# Nanobody variants against a PadR transcription regulator

The target was a bacterial transcription regulator, a PadR N-terminal domain-containing protein: MKETRIGEFEEVILIITGILGEQAYAYRIAEEFEAQTGRAVSIGATHSTLTRLEDKGFLDSKMGKATAERGGRRKRIYTITASGKRVLQNSLDFKMSLWKQYPKLVVR

The starting binder was a nanobody of 119 residues: QVQLQESGGGLVQAGGSLRLSCAASGSIGLIYLMGWYRQAPGKEREFVAAISVLGFTAYRDSVKGRFTISRDNAKNTVYLQMNSLKPEDTAVYYCAARVFGRGGYSNYWGQGTQVTVSS

Computed backbone of the complex, before any changes:
């Protein structure tokens, strides 16, 4: 069985993929990551991460429809699997467990 | 930086309902998690509910089935629908957010809104 943990960057990429839905192709994910986080990410790093997430079973992908934005080229569209949703839920549950136990961790 | 502003608190009879809102502004980053804590006089602040940017939720056991958290990502706003309110729900309710940005994760609090449930 593949490792069930994800790194912080993988977690954020997975979240961005979920936000984008039918528009979740690598270039758009990288753009949205930068827009949401203020951190630039290369297309190469994004592809690498998406591949790892797919290898772990947290994403599926398929060729999408052509769009005018890409000169009519078809794009690989990623979607979160049931496993991917569970790993995000587990990460949320862990963070909520910490918040429940130590409310001071969220005080600023 | 992120600023959180709560609204919707007030006085309500037991069995009644209130809907709290928390709007986030000034954000440079992904608001990964938004939620609510509450603090009654003489007690420690406690977790109530949270929702992730993807809609995953968590609740304190004592409010499950009575409270519903929801989120409008386009408005960066979280809502807490509180039904079947009880006197023990009386507290100041604080909005909290966890934001992922250039320096990693940061946490923010609102100023709080008073909820008072009379018997």
């Amino acid at each position: 069985m593949k490792e069930t943990r994800i790194g912080e960057f993988e977690e954020v990429i997975l979240i961005i993929t979920g936000i984008l839905g039918e528009q979740a192709y690598a270039y758009r994910i990288a753009e949205e990551f930068e827009a949401q986080t203020g951190r630039a990410v290369s297309i190469g790093a994004t592809h690498s991460t998406l591949t790892r997430l797919e290898d772990k079973g947290f994403l599926d992908s398929k060729m999408g429809k052509a769009t005018a934005e890409r000169g009519g080229r078809r794009k690989r569209i990623y979607t979160i699997t049931a496993s991917g949703k569970r790993v995000l839920q587990n990460s949320l549950d862990f963070k909520m467990s910490l918040w429940k136990q130590y409310p001071k961790l969220v005080v600023r | 930086q992120v600023q959180l502003q709560e609204s919707g608190g007030g006085l309500v009879q037991a069995g009644g309902s209130l809907r709290l809102s928390c709007a986030a502004s000034g954000s440079i980053g992904l608001i990964y998690l938004m939620g609510w804590y509450r603090q009654a006089p003489g007690k420690e602040r406690e977790f109530v509910a949270a929702i992730s940017v993807l809609g995953f939720t968590a609740y304190r056991d004592s409010v499950k089935g009575r409270f519903t958290i929801s989120r409008d990502n386009a408005k960066n706003t979280v809502y807490l629908q509180m039904n079947s309110l009880k006197p023990e729900d009386t507290a100041v309710y604080y909005c909290a957010a966890r934001v992922f940005g250039r320096g990693g994760y940061s946490n923010y609090w609102g100023q709080g809104t008073q909820v008072t449930v009379s018997s």

The site was mostly helical. On the target, Leu92, Met96 and Trp99 formed a hydrophobic patch beside Asp93 and Lys95. Another helix presented Glu8, Glu11, Val12 and Ile15, while Gln36 and Thr37 led into a loop at Gly38 and Arg39.

Every structure and binding outcome here was computed, and none was measured. Residues are numbered sequentially along each chain, not by an antibody scheme. Each round altered the incumbent, the best design up to that point.

Round 1. Carrying Leu33Met, the binder was predicted to attach about as firmly as before. In CDR1, leucine lay against the target's Leu92, Met96 and Trp99. Methionine kept those partners and added Lys95, so either hydrophobic side chain seemed to suit the patch. Leucine stayed.

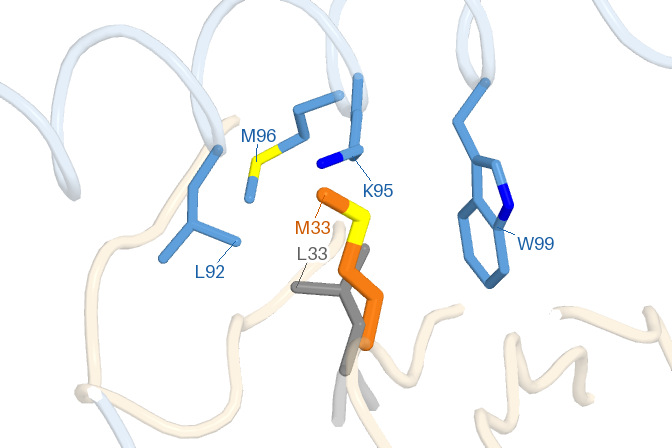
Leu33Met beside target Leu92, Lys95, Met96 and Trp99, with the old side chain gray, the new one orange and target residues blue. Here and below, any dashes link polar atoms that lie close in one sampled model; only those that persist from model to model count as bonds in the text.

Round 2. The Arg102Gly+Asn107Ala variant was compared with the incumbent, and its predicted binding was worse. In CDR3, Arg102 had hydrogen-bonded to the target backbone at Thr37 and Gly38, and Asn107 had touched target Val106. The variant could not be placed reliably. Trimming both side chains may have removed support, but their effects were not separated.

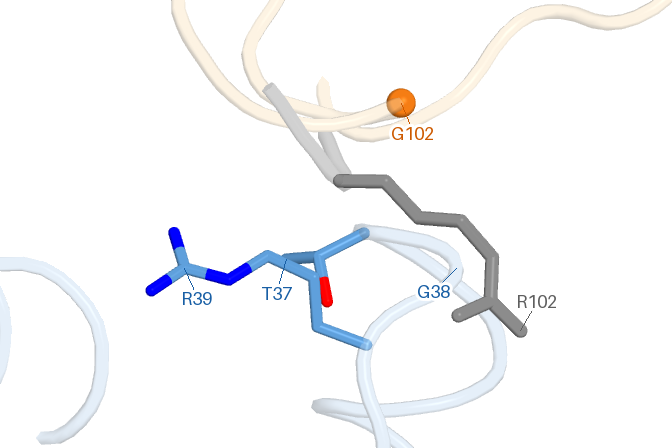
Arg102Gly beside target Thr37, Gly38 and Arg39.

Round 3. Leu30Ile+Asn107Tyr decreased the computed affinity. Leu30 in CDR1 had rested on target Gln36 and shared a backbone hydrogen bond with it, while Asn107 had met target Val106. Altered branching or a bulky ring may have fitted poorly, but there was no dependable model of the complex to tell.

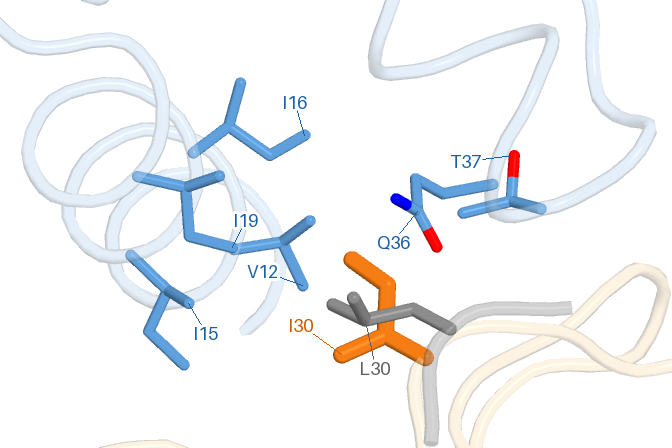
Leu30Ile near target Val12, Ile15, Gln36 and Thr37.

Round 4. Given Gly29Pro+Arg98Pro+Phe100Met, the variant was expected to fall short of the incumbent. Binder Gly29 had grazed target Gln36, Arg98 had leaned on target Trp99, and Phe100 had spanned the target's Glu8, Val12, Phe33, Thr37 and Arg39. The new arrangement was uncertain. Proline's backbone constraints or the missing aromatic ring could have been responsible.

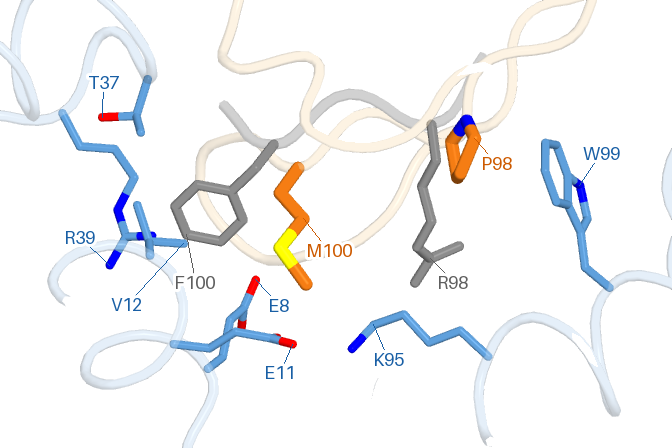
Phe100Met and Arg98Pro near target Glu8, Val12, Thr37, Arg39 and Trp99.

Round 5. Now for Gly101Thr: it was modelled to bind worse. This CDR3 glycine had only brushed the target's Thr37 and Arg39, and the variant had no trustworthy placement, so contacts explained little. Perhaps the loop needed a backbone shape that glycine adopts more easily.

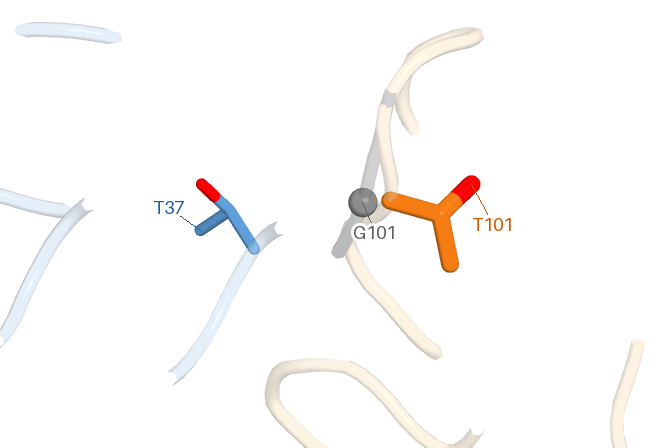
Gly101Thr beside target Thr37.

Round 6. With Tyr32Asp+Ala50Asp+Val53Ile, the binder was predicted to hold less firmly. Its Tyr32 had hydrogen-bonded to target Glu11 and touched target Ile15 and Lys95. In CDR2, Ala50 had faced target Met96, and Val53 target Ile15 and Ile19. No reliable complex emerged. Negative charges near a glutamate and a hydrophobic patch were plausible causes, though neither was isolated. The starting design remained the incumbent.

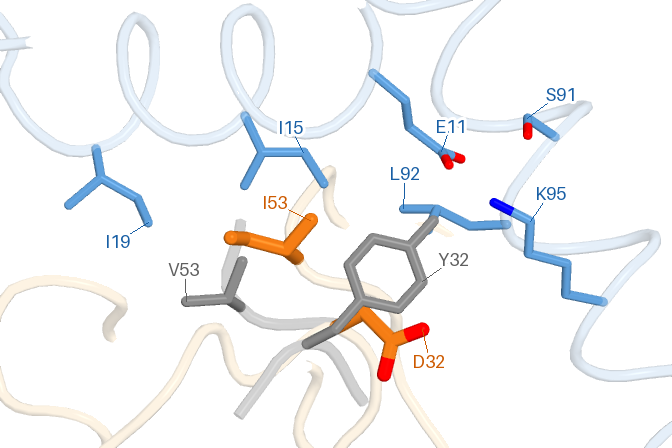
Tyr32Asp and Val53Ile near target Glu11, Ile15, Ile19 and Lys95.

Round 7. Arg98Leu was judged better than the incumbent in predicted binding. Both residues at this CDR3 position lay against target Trp99, but leucine probably suited the ring without bringing positive charge near target Lys95. Binder Asn107 also gained a hydrogen bond to that tryptophan, and binder Tyr105 shifted from the target's Glu8 to its Lys95. Leu98 was carried forward.

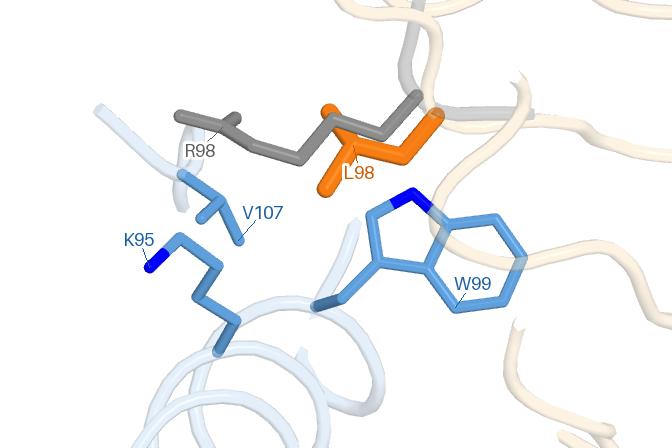
Arg98Leu beside target Lys95, Trp99 and Val107.

Round 8. Ile51Phe increased the computed affinity and was kept. In CDR2, isoleucine had scarcely reached target Met96, and phenylalanine made no consistent contact with the target. The contacts did not explain the gain, which may have arisen within the nanobody itself.

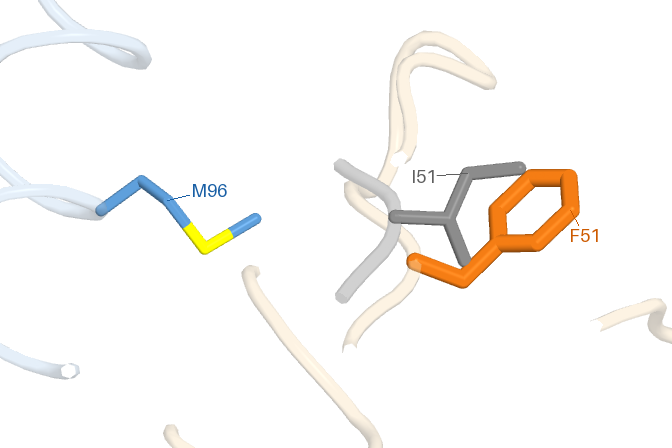
Ile51Phe with target Met96.

Round 9. Given Tyr32Leu+Phe56Arg+Phe100Tyr, the variant was expected to surpass the incumbent, and all three were kept. Binder Leu32 gave up tyrosine's hydrogen bond to target Glu11 and touched only target Leu92. Arg56 in CDR2 still met target Gln89 and added a salt bridge to target Asp93. Tyr100 preserved the ring's broad packing and added hydrogen bonds to the target's Glu8 and Arg39. The new polar pairings may have helped, but no single substitution could be credited.

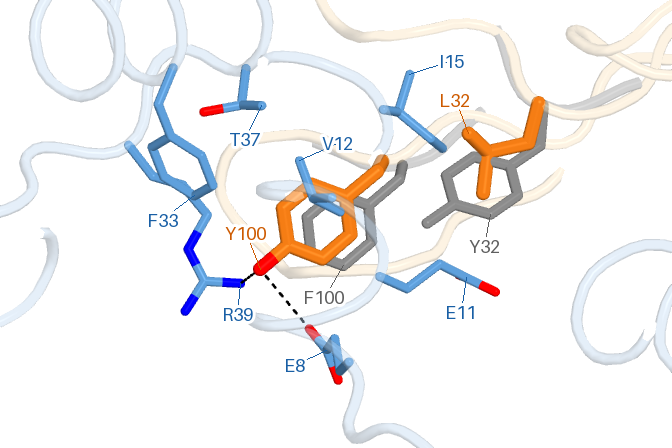
Phe100Tyr and Tyr32Leu near target Glu8, Glu11, Ile15, Phe33 and Arg39.

Round 10. As for Val53Ile+Tyr105Phe, it was modelled to bind better and became the incumbent. Binder Ile53 met target Ile15, as valine had. In CDR3, Phe105 stayed against the target's Glu8 and Lys95 but lacked tyrosine's hydrogen bond to Glu11, which was apparently dispensable. Binder Ile28 also settled against target Gln36, Thr37 and Gly38. Either substitution could have driven the gain.

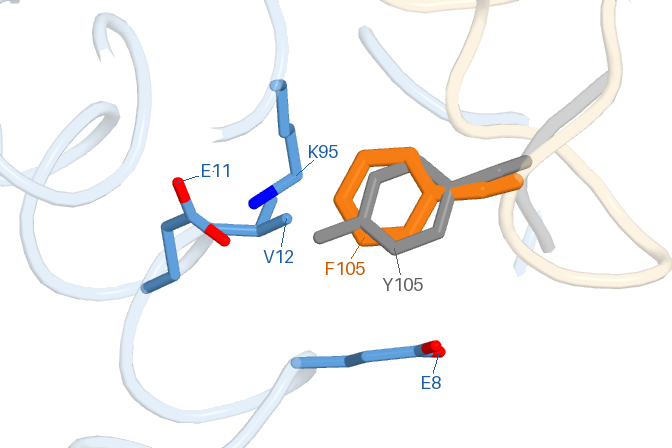
Tyr105Phe beside target Glu8, Glu11, Val12 and Lys95.

Round 11. Carrying Arg56Tyr, the binder was predicted to attach less firmly. Tyrosine stayed against target Gln89 and hydrogen-bonded to it, but the salt bridge to target Asp93 disappeared, as did the contacts of binder Ile28. A neutral hydrogen bond seemed a poor replacement for the charge pair.

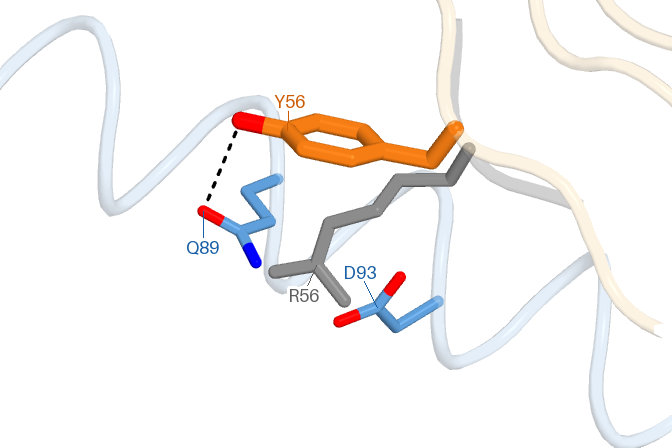
Arg56Tyr beside target Gln89 and Asp93.

Round 12. Leu32Arg was set against the incumbent, and its computed binding was worse. Leucine had by then been touching the target's Ile15 and Leu92. Arginine instead formed salt bridges with target Glu8 and Glu11, close to the positive Lys95. Lost hydrophobic packing and charge repulsion probably outweighed those bridges.

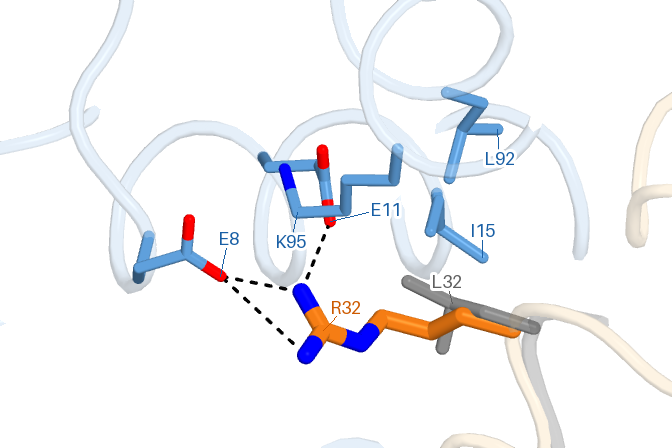
Leu32Arg among target Glu8, Glu11, Ile15, Leu92 and Lys95.

Round 13. Leu98Ile sharply decreased the predicted affinity. Leucine had reached both Lys95 and Trp99 on the target, whereas isoleucine reached only Trp99. The binder's framework Tyr37 also lost target Val106 and Val107. Hydrophobicity alone was apparently insufficient, and branching nearer the backbone may have disturbed the fit.

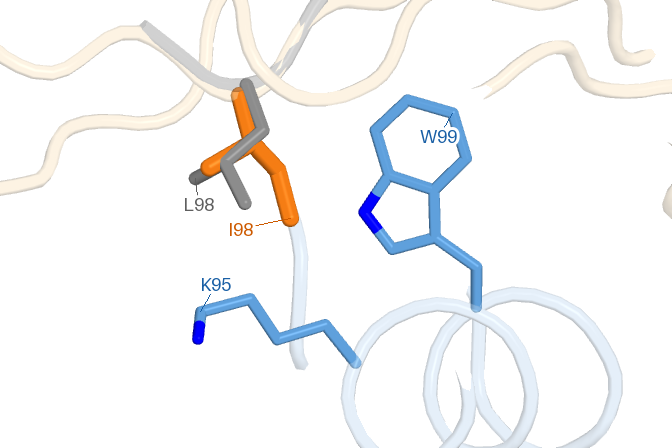
Leu98Ile beside target Lys95 and Trp99.

Round 14. Given Gly35Trp, the variant was expected to fall far short of the incumbent. The CDR1 glycine had hardly touched target Trp99. The new ring pressed against that residue, while binder Leu33 lost contact with it. This suggested that glycine had left room the target's tryptophan needed.

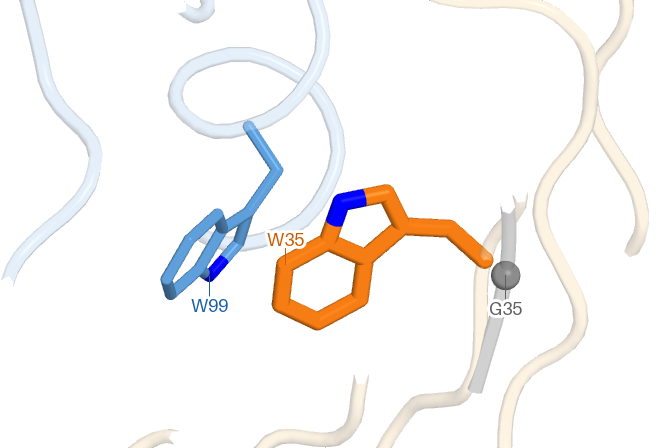
Gly35Trp beside target Trp99.

Round 15. Turning to Ile28Phe, it was modelled to bind about the same. This CDR1 position kept the target's Thr37 and Gly38 and exchanged Gln36 for Ala35. There seemed to be space for a ring but no benefit from one, and isoleucine stayed.

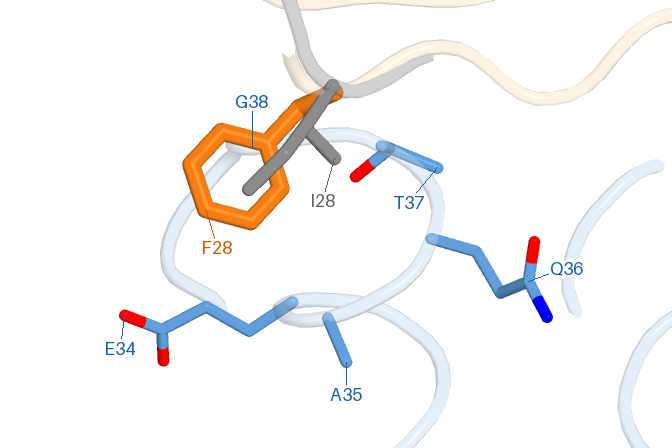
Ile28Phe near target Ala35, Gln36, Thr37 and Gly38.

Round 16. With Ser52Leu, the binder was predicted to hold far less firmly. In CDR2, serine had skimmed the target's Leu92 and Met96. Leucine made fuller contact with both, while binder Ile28 came away from the target. The chemistry looked compatible, so the likelier problem was bulk that changed how the nanobody sat.

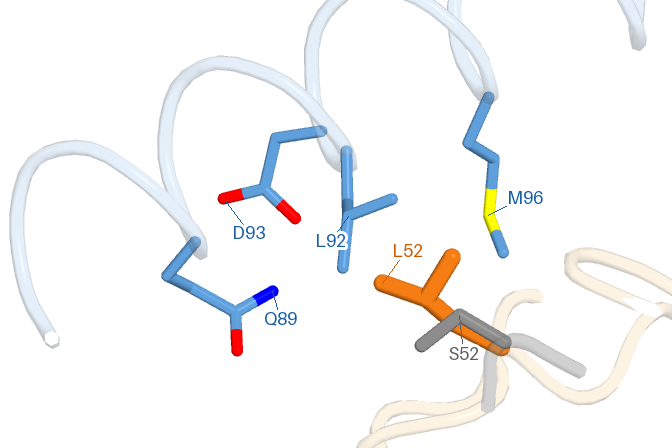
Ser52Leu beside target Gln89, Leu92, Asp93 and Met96.

Round 17. Arg56His was judged worse than the incumbent in predicted binding. Histidine still touched target Gln89, but offered target Asp93 a hydrogen bond in place of a salt bridge. Because histidine is shorter and mostly neutral, this result and round 11 both pointed to a preference for a long, positive side chain.

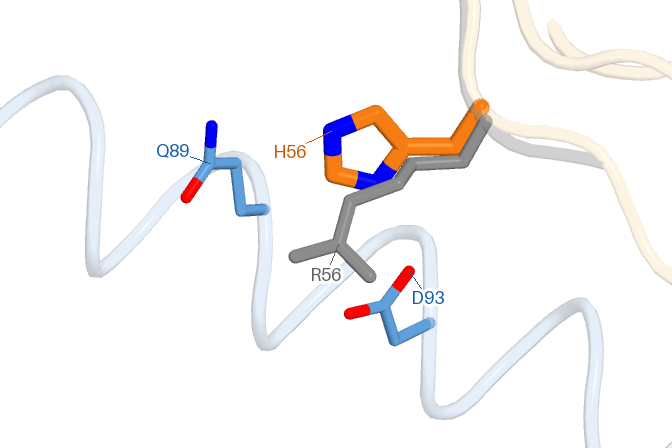
Arg56His beside target Gln89 and Asp93.

Round 18. Phe105Arg left the computed affinity about unchanged. Arginine kept the packing against the target's Glu8 and Lys95, and added a salt bridge and a backbone hydrogen bond with Glu8. Repulsion from that lysine may have cancelled the benefit. Binder Ile28 lost its contacts here too, so their loss alone was unlikely to explain other setbacks. Phenylalanine stayed.

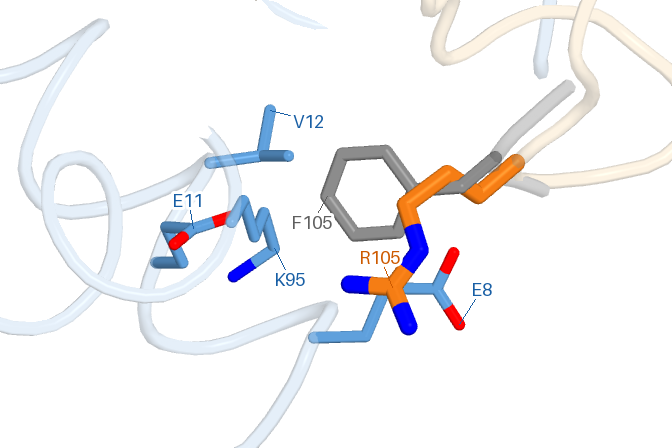
Phe105Arg beside target Glu8, Glu11, Val12 and Lys95.

Round 19. Given Leu30His+Ala97Trp+Arg102Glu, the variant was expected to trail the incumbent by a wide margin. Binder His30 kept leucine's contacts, reached target Val12 and added a hydrogen bond to target Gln36. In CDR3, Trp97 only grazed target Trp99, as alanine had. Binder Glu102 still touched target Arg39 but lost the hydrogen bond to the backbone of Gly38. That loss, or crowding by the new tryptophan, may have mattered, but the causes could not be separated.

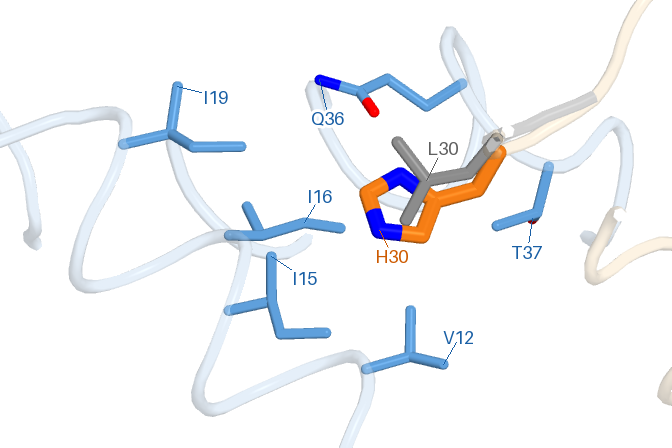
Leu30His near target Val12, Ile15, Gln36 and Thr37.

The best design overall was the incumbent from round 10, carrying Tyr32Leu+Ile51Phe+Val53Ile+Phe56Arg+Arg98Leu+Phe100Tyr+Tyr105Phe. It was predicted to bind far better than the start, and its interface was modelled with confidence.

Its sequence was: QVQLQESGGGLVQAGGSLRLSCAASGSIGLILLMGWYRQAPGKEREFVAAFSILGRTAYRDSVKGRFTISRDNAKNTVYLQMNSLKPEDTAVYYCAALVYGRGGFSNYWGQGTQVTVSS

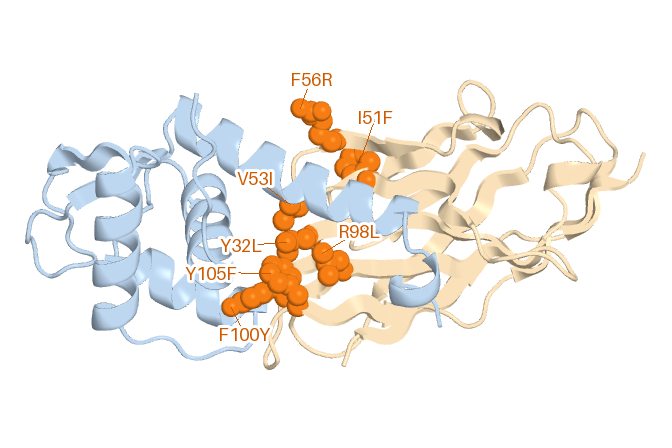
The whole final complex, with the target pale blue, the binder pale orange and the side chains that differ from the start as orange spheres.

So what did this target want from a binder? The predictions favored a closely fitted, largely hydrophobic surface around its Leu92, Met96 and Trp99, supplied by binder Leu32, Leu33, Phe47, Ala50 and Leu98. At position 98, leucine outperformed both arginine and isoleucine. The binder's framework Tyr37 and Trp109 extended that surface to target Val106 and Val107, although neither was varied.

Around this core, the predictions favored binder Arg56 opposite target Asp93, and Phe51 away from direct contact. The best design also had aromatic Tyr100 against target Val12, Phe33 and Arg39, and Arg102 hydrogen-bonded to the target loop, though neither position was tested alone. Binder position 105 accepted phenylalanine or arginine, and positions 28 and 33 each tolerated another hydrophobic residue.

The predictions argued against bulk at binder Gly35 and Ser52, threonine in place of Gly101, and charge at position 32. An added contact or salt bridge did not by itself improve modelled binding, which seemed to depend on the room available and the charges nearby.